# Fitting a nanobody to a Morganella acyltransferase

How does a binder grip a surface where oily and charged groups lie side by side? Covering the first sheds water profitably, while covering the second costs energy unless new polar partners replace that water. This was the problem posed by a site of loops, helices and strands on the toxin-activating lysine-acyltransferase of Morganella morganii.

The target sequence: MLKDIKNLRLIAPSLFPENSWSEAEVFGAMVWLWNKHSKYKLTAIDVASESLLAIIRSNNFALVVIDNKPIGYINWAYMNDNESNDYINNRMTYIEAVGKIEKSESKKTWVLSWFVPESTNYNKSVAKNNLLIKRIAKEVIFSEEIVYVIWHHHKKRNIVKKFKGLSVNKI

The starting binder, a 117-residue nanobody: QVQLVESGGGLVQPGGSLRLSCAASRSLSRQKYVGWYRQAPGKERESVASHVVYSEPYYADSVKGRFTISRDNAKNTVYLQMNSLKPEDTAVYYCTTIPGVRSPFSWGQGTQVTVSS

Predicted complex (target, then binder):
Amino acid sequence: MLKDIKNLRLIAPSLFPENSWSEAEVFGAMVWLWNKHSKYKLTAIDVASESLLAIIRSNNFALVVIDNKPIGYINWAYMNDNESNDYINNRMTYIEAVGKIEKSESKKTWVLSWFVPESTNYNKSVAKNNLLIKRIAKEVIFSEEIVYVIWHHHKKRNIVKKFKGLSVNKI
Amino acid sequence: QVQLVESGGGLVQPGGSLRLSCAASRSLSRQKYVGWYRQAPGKERESVASHVVYSEPYYADSVKGRFTISRDNAKNTVYLQMNSLKPEDTAVYYCTTIPGVRSPFSWGQGTQVTVSS
Repeated sequence: MLKDIKNLRLIAPSLFPENSWSEAEVFGAMVWLWNKHSKYKLTAIDVASESLLAIIRSNNFALVVIDNKPIGYINWAYMNDNESNDYINNRMTYIEAVGKIEKSESKKTWVLSWFVPESTNYNKSVAKNNLLIKRIAKEVIFSEEIVYVIWHHHKKRNIVKKFKGLSVNKI
Repeated sequence: QVQLVESGGGLVQPGGSLRLSCAASRSLSRQKYVGWYRQAPGKERESVASHVVYSEPYYADSVKGRFTISRDNAKNTVYLQMNSLKPEDTAVYYCTTIPGVRSPFSWGQGTQVTVSS
């Protein structure tokens, strides 16, 4: 399935460090995606800029582009049990969590944002685009680790799901 | 963890071709990213070509149209086909791989490519 997608471009500095991308290009793509979301499009530009630039400068994001158009992105952080507890219970801000970039054996991988808005150009179904992003996360970005996904519902932070990254490439 | 050994370097005249090989000790099918870097004397190591599975490959502007990265999982080998070689391509060439964003890069020891008349 992933092998059948023509013109797939993945911008993920932690995996693919020599991408010929710029901070401005990725920022523009993320703003484009936020503008497709009924609530995020209403965000003041200074607030959006602070959050999006923090994500970009963390290097811990994966932006999926097909036929030169953004489809969605994820970003993640590395947090121990105390840090993730603090984040889930609103004792740690989103931007502070994005800054948790240090890898170690005591830290688990937490996807902080899973952003796949409606009306992307590749699939007009959010469910199909979410499946694509999940496959990319599972088959490309993460390997042999349990990944925890944070869901934001009514300004609450909840663990929605966990999955294990694949170790062997599907060819 | 994976061990990488480059080969196929050597002396070649301008306009010539070489095919570099990078033998992985095992499990190339577990590597999500493969890349070729080079380092000329007195210069910083630079990316030449790379590929993340299912994505478009990357090529440095200086090698686009001349170099091609590929891999053969059955042989646990990554290749760099280098055509229309120029003196500026003279460098030690290194291959590198990682299985995912959490892992450190694995590096080979390098193979010398010299393009000279």

Numbering runs sequentially along each chain, not by an antibody scheme. Every structure and binding outcome here was predicted by computer, and none was measured. A script chose the changes, always applying them to the best binder so far, which I call the working design.

## 1. R30G and V53I

Per the model, R30G with V53I probably impaired recognition of the target. In the binder's CDR1, R30 had formed a salt bridge with target E144, hydrogen-bonded to S167 and rested against V168. Glycine only grazed the latter pair, and the neighbouring binder backbone lost its hydrogen bonds to target N169. In CDR2, isoleucine met target V140 just as valine had. The visible losses were in CDR1, but neither change was tested alone. Both were dropped.

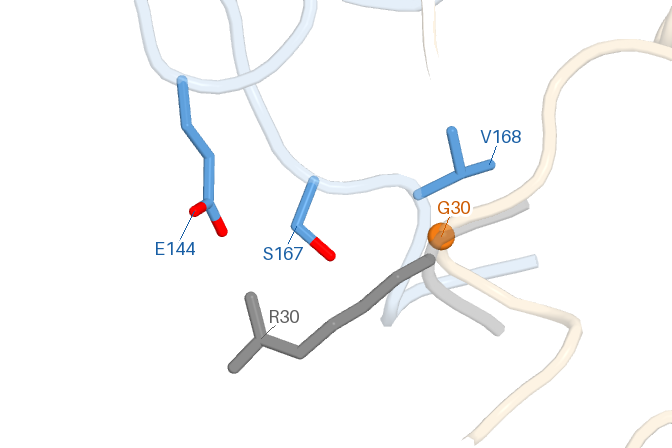
R30G beside target E144, S167 and V168, with the old side chain in gray, the new one in orange and target residues in blue. In every panel, a dashed line is a polar contact in that particular model; the description keeps to bonds found in a majority of the models.

## 2. R30I and I98T

When R30I and I98T went into the binder, predicted affinity rose. Isoleucine also gave up the salt bridge, and the bonds to target N169 vanished again, but it kept a hydrophobic contact with target V168. In CDR3, threonine largely withdrew from target L15, which I98 had touched. The contacts did not explain the gain or say which change earned it, though they suggested the salt bridge was dispensable. This became the working design.

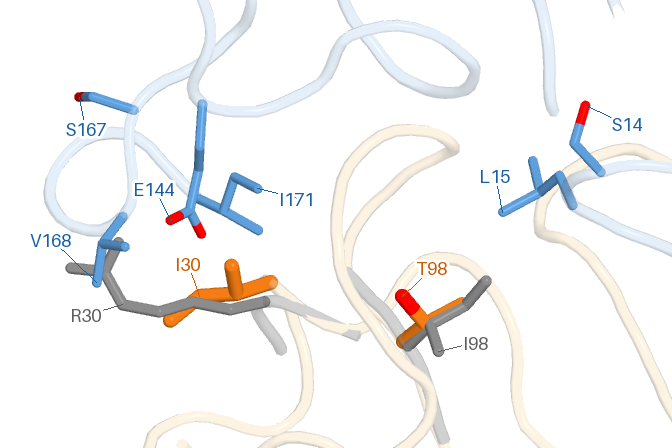
R30I and I98T with target S14, L15, E144, S167, V168 and I171.

## 3. S55V

S55V, compared with the working design, was predicted to enhance affinity. The CDR2 serine had hydrogen-bonded to the backbone of target L10. Valine instead lay along the target strand at L8, R9 and L10, while binder V53 picked up target I171. A branched hydrocarbon suits a leucine-rich surface, and covering it was probably worth more than a bond that water could also supply. The change was carried forward.

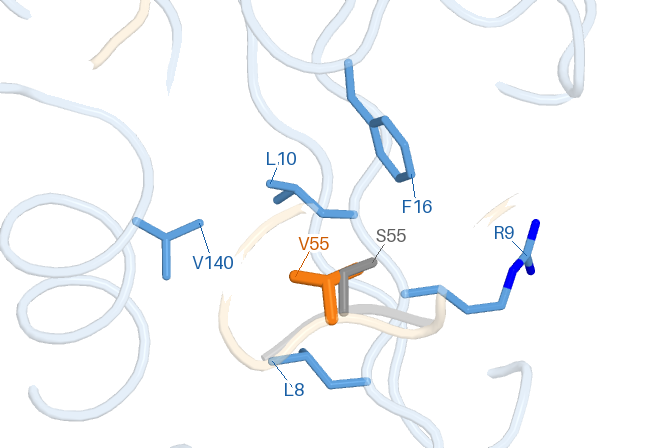
S55V with target L8, R9, L10, F16 and V140.

## 4. S50G

S50G, applied to this binder, yielded a tighter predicted complex. The CDR2 serine had hydrogen-bonded to target E18, whereas glycine merely brushed E18 and F16. Meanwhile, binder V55 gained contact with target F16. Perhaps the hydroxyl had been an awkward neighbour for that aromatic ring, and removing it let the loop settle. S50G joined the working design.

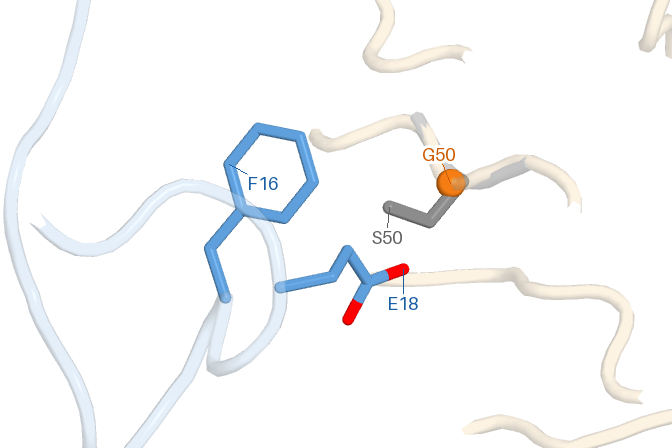
S50G with target F16 and E18.

## 5. G50L and Y54V

My reading of the prediction was that G50L with Y54V weakened binding severely. For all its bulk, leucine made only glancing contact with target F16 and N19. Binder Y54, in CDR2, had spanned target L2, K3 and I171; valine kept L2 and gained a backbone hydrogen bond with K3, but let go of I171. Binder S29 also lost its bonds to target N169, which had reappeared in the working design. Either change could have been responsible, and neither was kept.

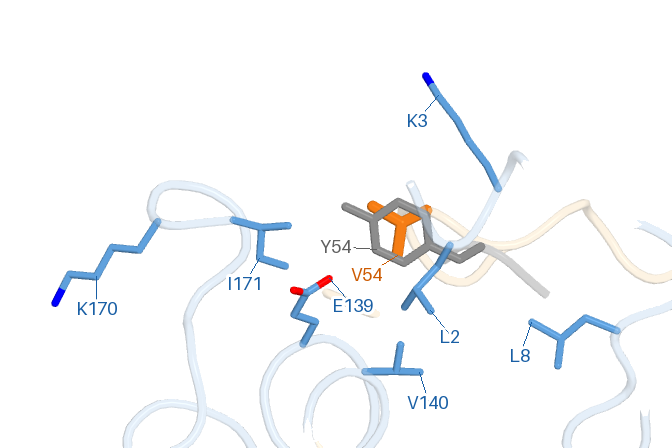
Y54V with target L2, K3, L8, E139, V140, K170 and I171.

## 6. Y54K

Judged against the working design, the Y54K variant's predicted hold was looser. Of the tyrosine's partners, target L2, K3 and I171, lysine retained only L2. A flexible chain with a charged tip was probably a poor substitute for a broad ring linking residues from both ends of the target sequence. Extra contacts from binder K32 did not compensate, and tyrosine stayed.

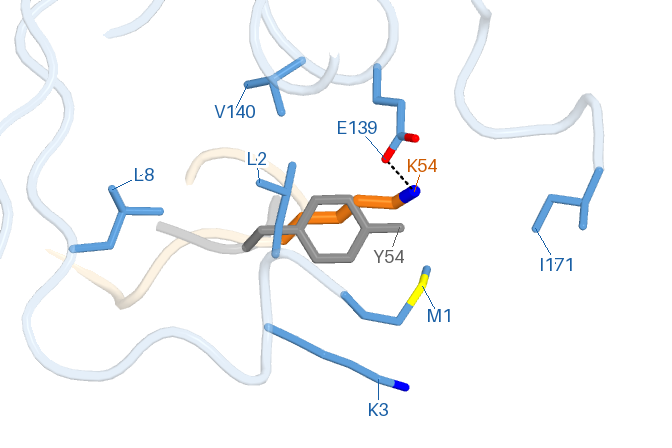
Y54K with target M1, L2, K3, L8, E139, V140 and I171.

## 7. Y54L

Per the model, Y54L probably impaired recognition badly. Leucine kept target L2 and I171 and added V140, an apparently sensible hydrophobic cluster. Yet it lost K3, and binder S29, Q31 and V53 all lost contacts with target N169. I inferred that this position needed tyrosine's length or flat shape as well as its greasiness. The working design stood.

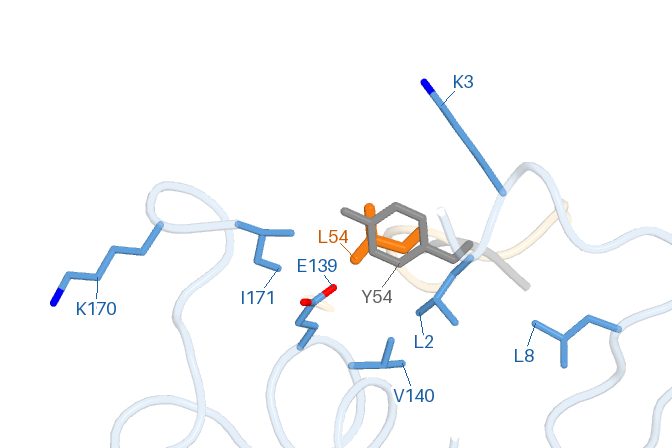
Y54L with target L2, K3, L8, E139, V140, K170 and I171.

## 8. H51W

With H51W in the binder, predicted affinity fell sharply. This CDR2 histidine had only skimmed target F16, and tryptophan found no lasting partner at all. Nearby, binder Y54 lost target K3 and binder V55 lost target L8. The larger ring may have distorted the loop that presented them, so even a residue at the margin could matter. It was discarded.

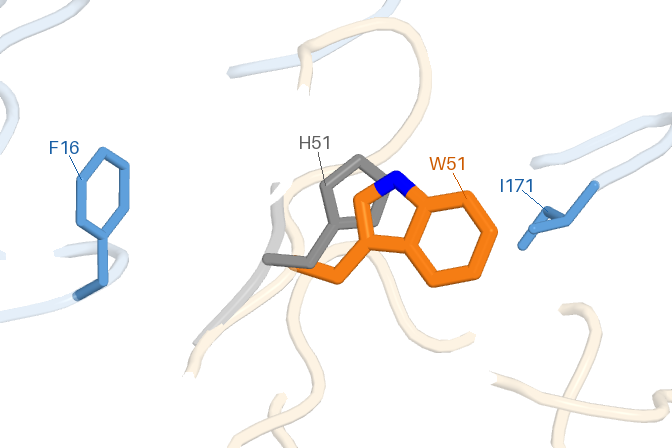
H51W with target F16 and I171.

## 9. G100I and F105Y

G100I with F105Y, compared with the working design, was predicted to reduce affinity greatly. In CDR3, G100 had lightly touched target L15, I141 and S143; isoleucine met E144 and V168 instead. Binder F105 had rested on target P17, whereas tyrosine hydrogen-bonded to the backbone of L15. The whole binder shifted, gaining a salt bridge from its R45 to target E18 but losing the bonds from its S29 to target N169. The added bulk may have forced that move, though the pair could not be separated. Both were set aside.

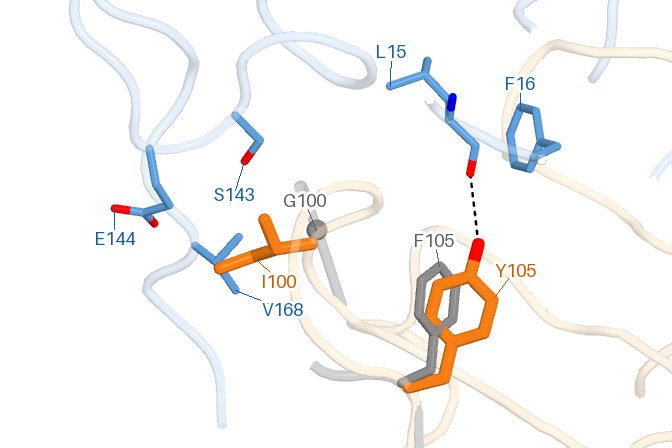
G100I and F105Y with target L15, F16, S143, E144 and V168, the old binder laid onto the new pose.

## 10. K32R and V101L

K32R with V101L, applied to this binder, yielded a much looser predicted complex. In CDR1, K32 had lain against target E139 and V140 and hydrogen-bonded to the backbone of L166. Arginine kept that bond and added others to S143 and the E139 backbone. In CDR3, leucine occupied valine's pocket among target S14, L15, W76, I141 and F142, but lost the backbone hydrogen bond with I141. It may have been too long to seat properly, although arginine could equally have done the harm. Neither was retained.

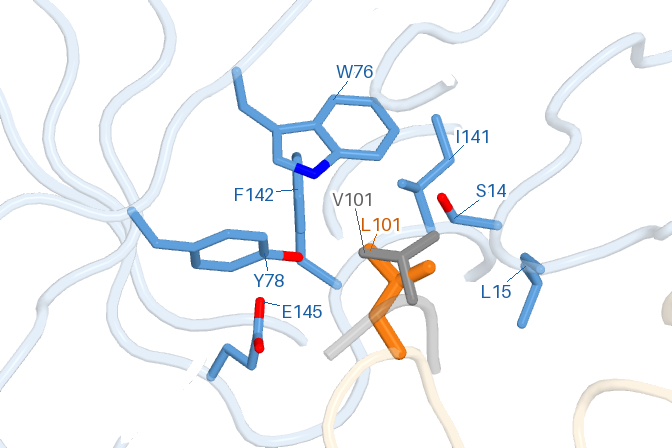
V101L with target S14, L15, W76, Y78, I141, F142 and E145.

## 11. S103K

Going by the prediction, my guess was that S103K weakened binding. Neither serine nor lysine made a persistent target contact from this CDR3 position. Elsewhere, binder V55 lost target F16, and framework residues R71 and N73 lost target I171 and N169, respectively. No local contact explained the result, and serine stayed.

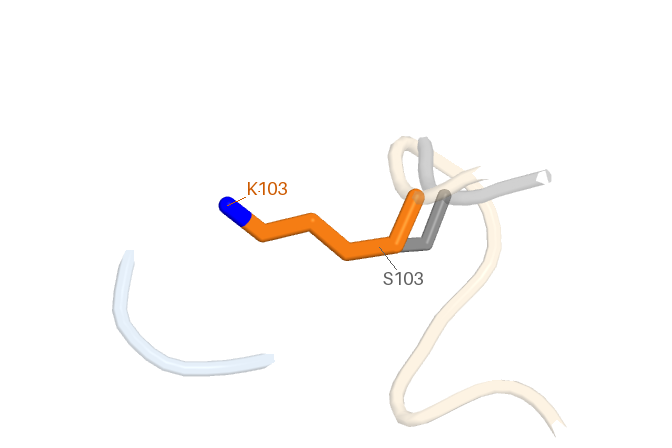
S103K, with no target residue close enough to be drawn.

## 12. Y33I

Judged against the working design, the Y33I variant's predicted hold was far looser. This CDR1 tyrosine had done both jobs the site called for, lying against target F16 and E18 while hydrogen-bonding to E18. Isoleucine touched only target L15, and the binder moved into a different pose. The tyrosine had probably helped fix the binder's position on this target loop, and it was kept.

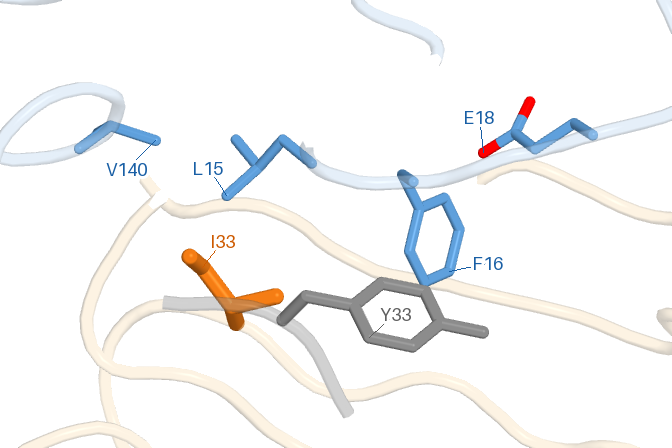
Y33I with target L15, F16, E18 and V140.

## 13. P99F

Per the model, P99F probably impaired recognition. Proline and phenylalanine alike made only faint contact with target S143, so the ring bought no useful surface. Binder S29 and Q31 lost their bonds to target N169. Proline restricts backbone motion and may have helped shape CDR3, but the contacts could not establish that. The change was dropped.

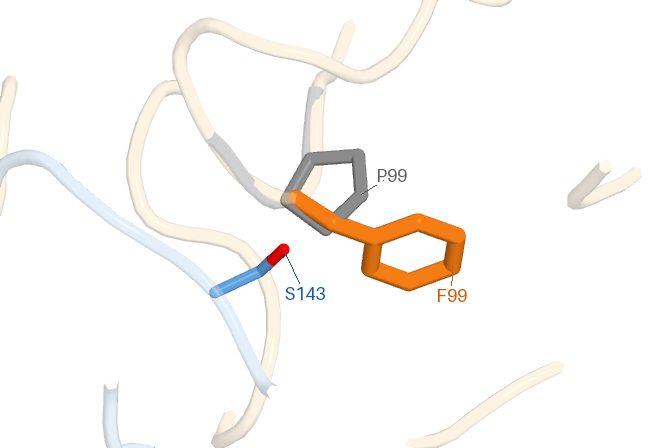
P99F with target S143.

## 14. G50A

When G50A went into the binder, predicted affinity held about level. The methyl group turned glycine's light touch on target F16 and E18 into fuller contact, and framework S47 gained a hydrogen bond to E18, while binder N73 lost its bond to target N169. There was apparently room for a small side chain, suggesting that serine's drawback had been its hydroxyl. With no clear gain, glycine remained.

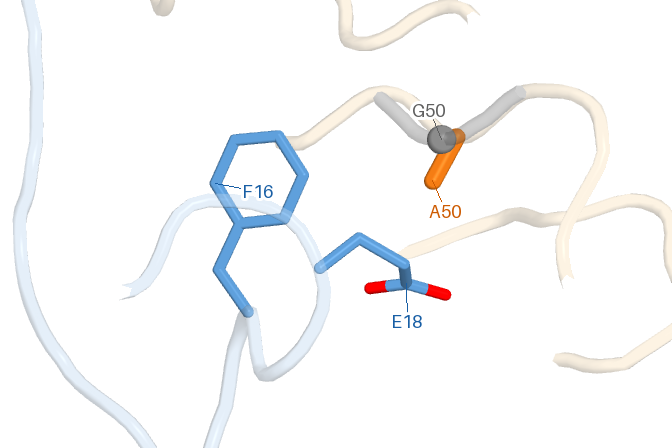
G50A with target F16 and E18.

## 15. F105S

F105S, compared with the working design, was predicted to reduce affinity steeply. The CDR3 phenylalanine had covered target P17, while serine made no stable target contact. Binder S29 also moved its backbone pairing from target N169 to V168. Aromatic faces sit well against proline rings, and this lone change suggested that the modest-looking contact mattered considerably. Phenylalanine stayed.

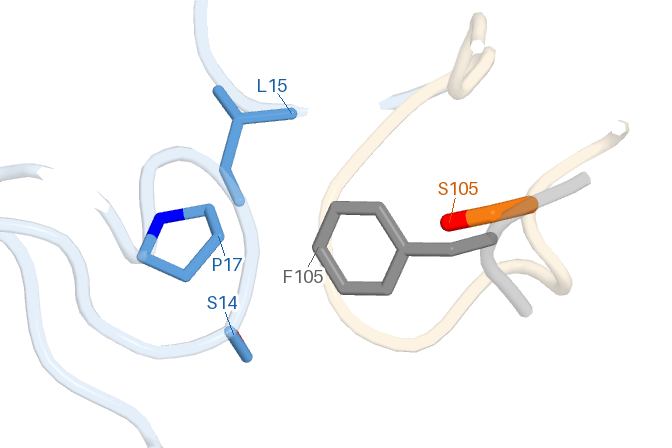
F105S with target S14, L15 and P17.

## 16. Y33T

Y33T, applied to this binder, yielded a far looser predicted complex. Threonine still touched target F16 and hydrogen-bonded to the backbone of L15, but it lost E18, and binder V52 slipped off F16. A hydroxyl alone was therefore not enough. Like isoleucine, threonine probably lacked the reach to cover F16 and engage E18 together. The change was not kept.

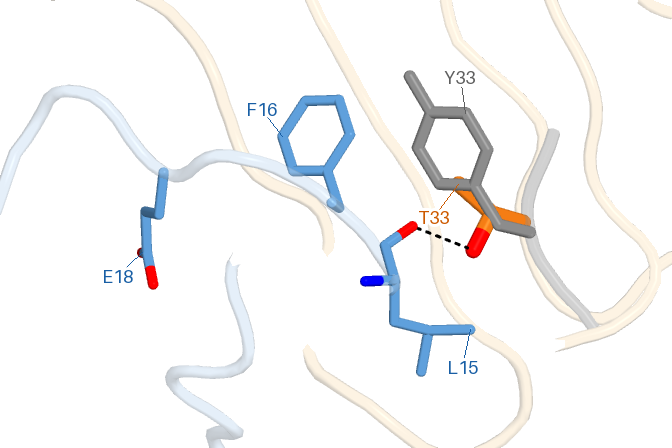
Y33T with target L15, F16 and E18.

## 17. G50W and F105V

From the prediction, I gathered that G50W with F105V weakened binding drastically. Tryptophan pressed against target F16 and P17, where glycine had just brushed F16 and E18. Valine lost the phenylalanine's contact with P17 and found no other, and the CDR1 bonds to target N169 disappeared. Given the F105S result, losing that ring could have sufficed, so tryptophan's share remained unknown. Both were dropped.

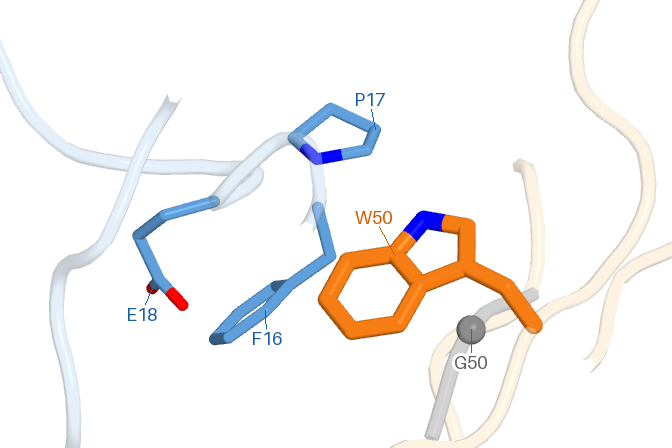
G50W with target F16, P17 and E18.

## What this target wants from a binder

The best design overall was design 4, carrying R30I, S50G, S55V and I98T. Its predicted binding was far better than the starting binder's, and its modelled interface was confident.

The final sequence: QVQLVESGGGLVQPGGSLRLSCAASRSLSIQKYVGWYRQAPGKERESVAGHVVYVEPYYADSVKGRFTISRDNAKNTVYLQMNSLKPEDTAVYYCTTTPGVRSPFSWGQGTQVTVSS

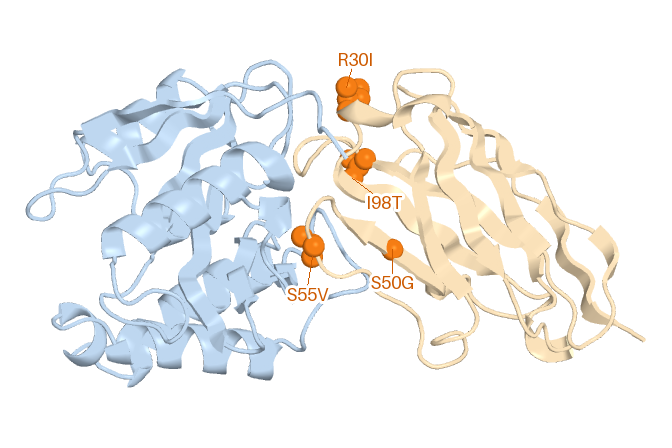
The whole final complex, with the target in pale blue, the binder in pale orange and side chains that differ from the start as orange spheres.

The predictions favored aromatic residues at three binder positions: Y33 against target F16 and E18, Y54 across target L2, K3 and I171, and F105 over target P17. They also favored valine over serine at binder position 55, along the target's L8 to L10 strand, and glycine or alanine at position 50. Isoleucine at 30 and threonine at 98 were supported only as a pair.

The modelled interface further rested on binder V101 in the hydrophobic pocket by target W76, R102 against target Y78 and E145, K32 beside target E139 and V140, and the CDR1 backbone bonded to target N169. None of these side chains was changed alone, so their individual worth remained uncertain.

The predictions argued against replacing the aromatic anchors with non-aromatic side chains, and against the larger residues tried at binder positions 51, 99 and 103, which scarcely met the target. Bulk at 50, 100 and 101 appeared only in losing pairs and was suspect rather than proven harmful. Overall, they favored close fit over extra hydrogen bonds or salt bridges, with rings spanning the broad patches and small side chains between them.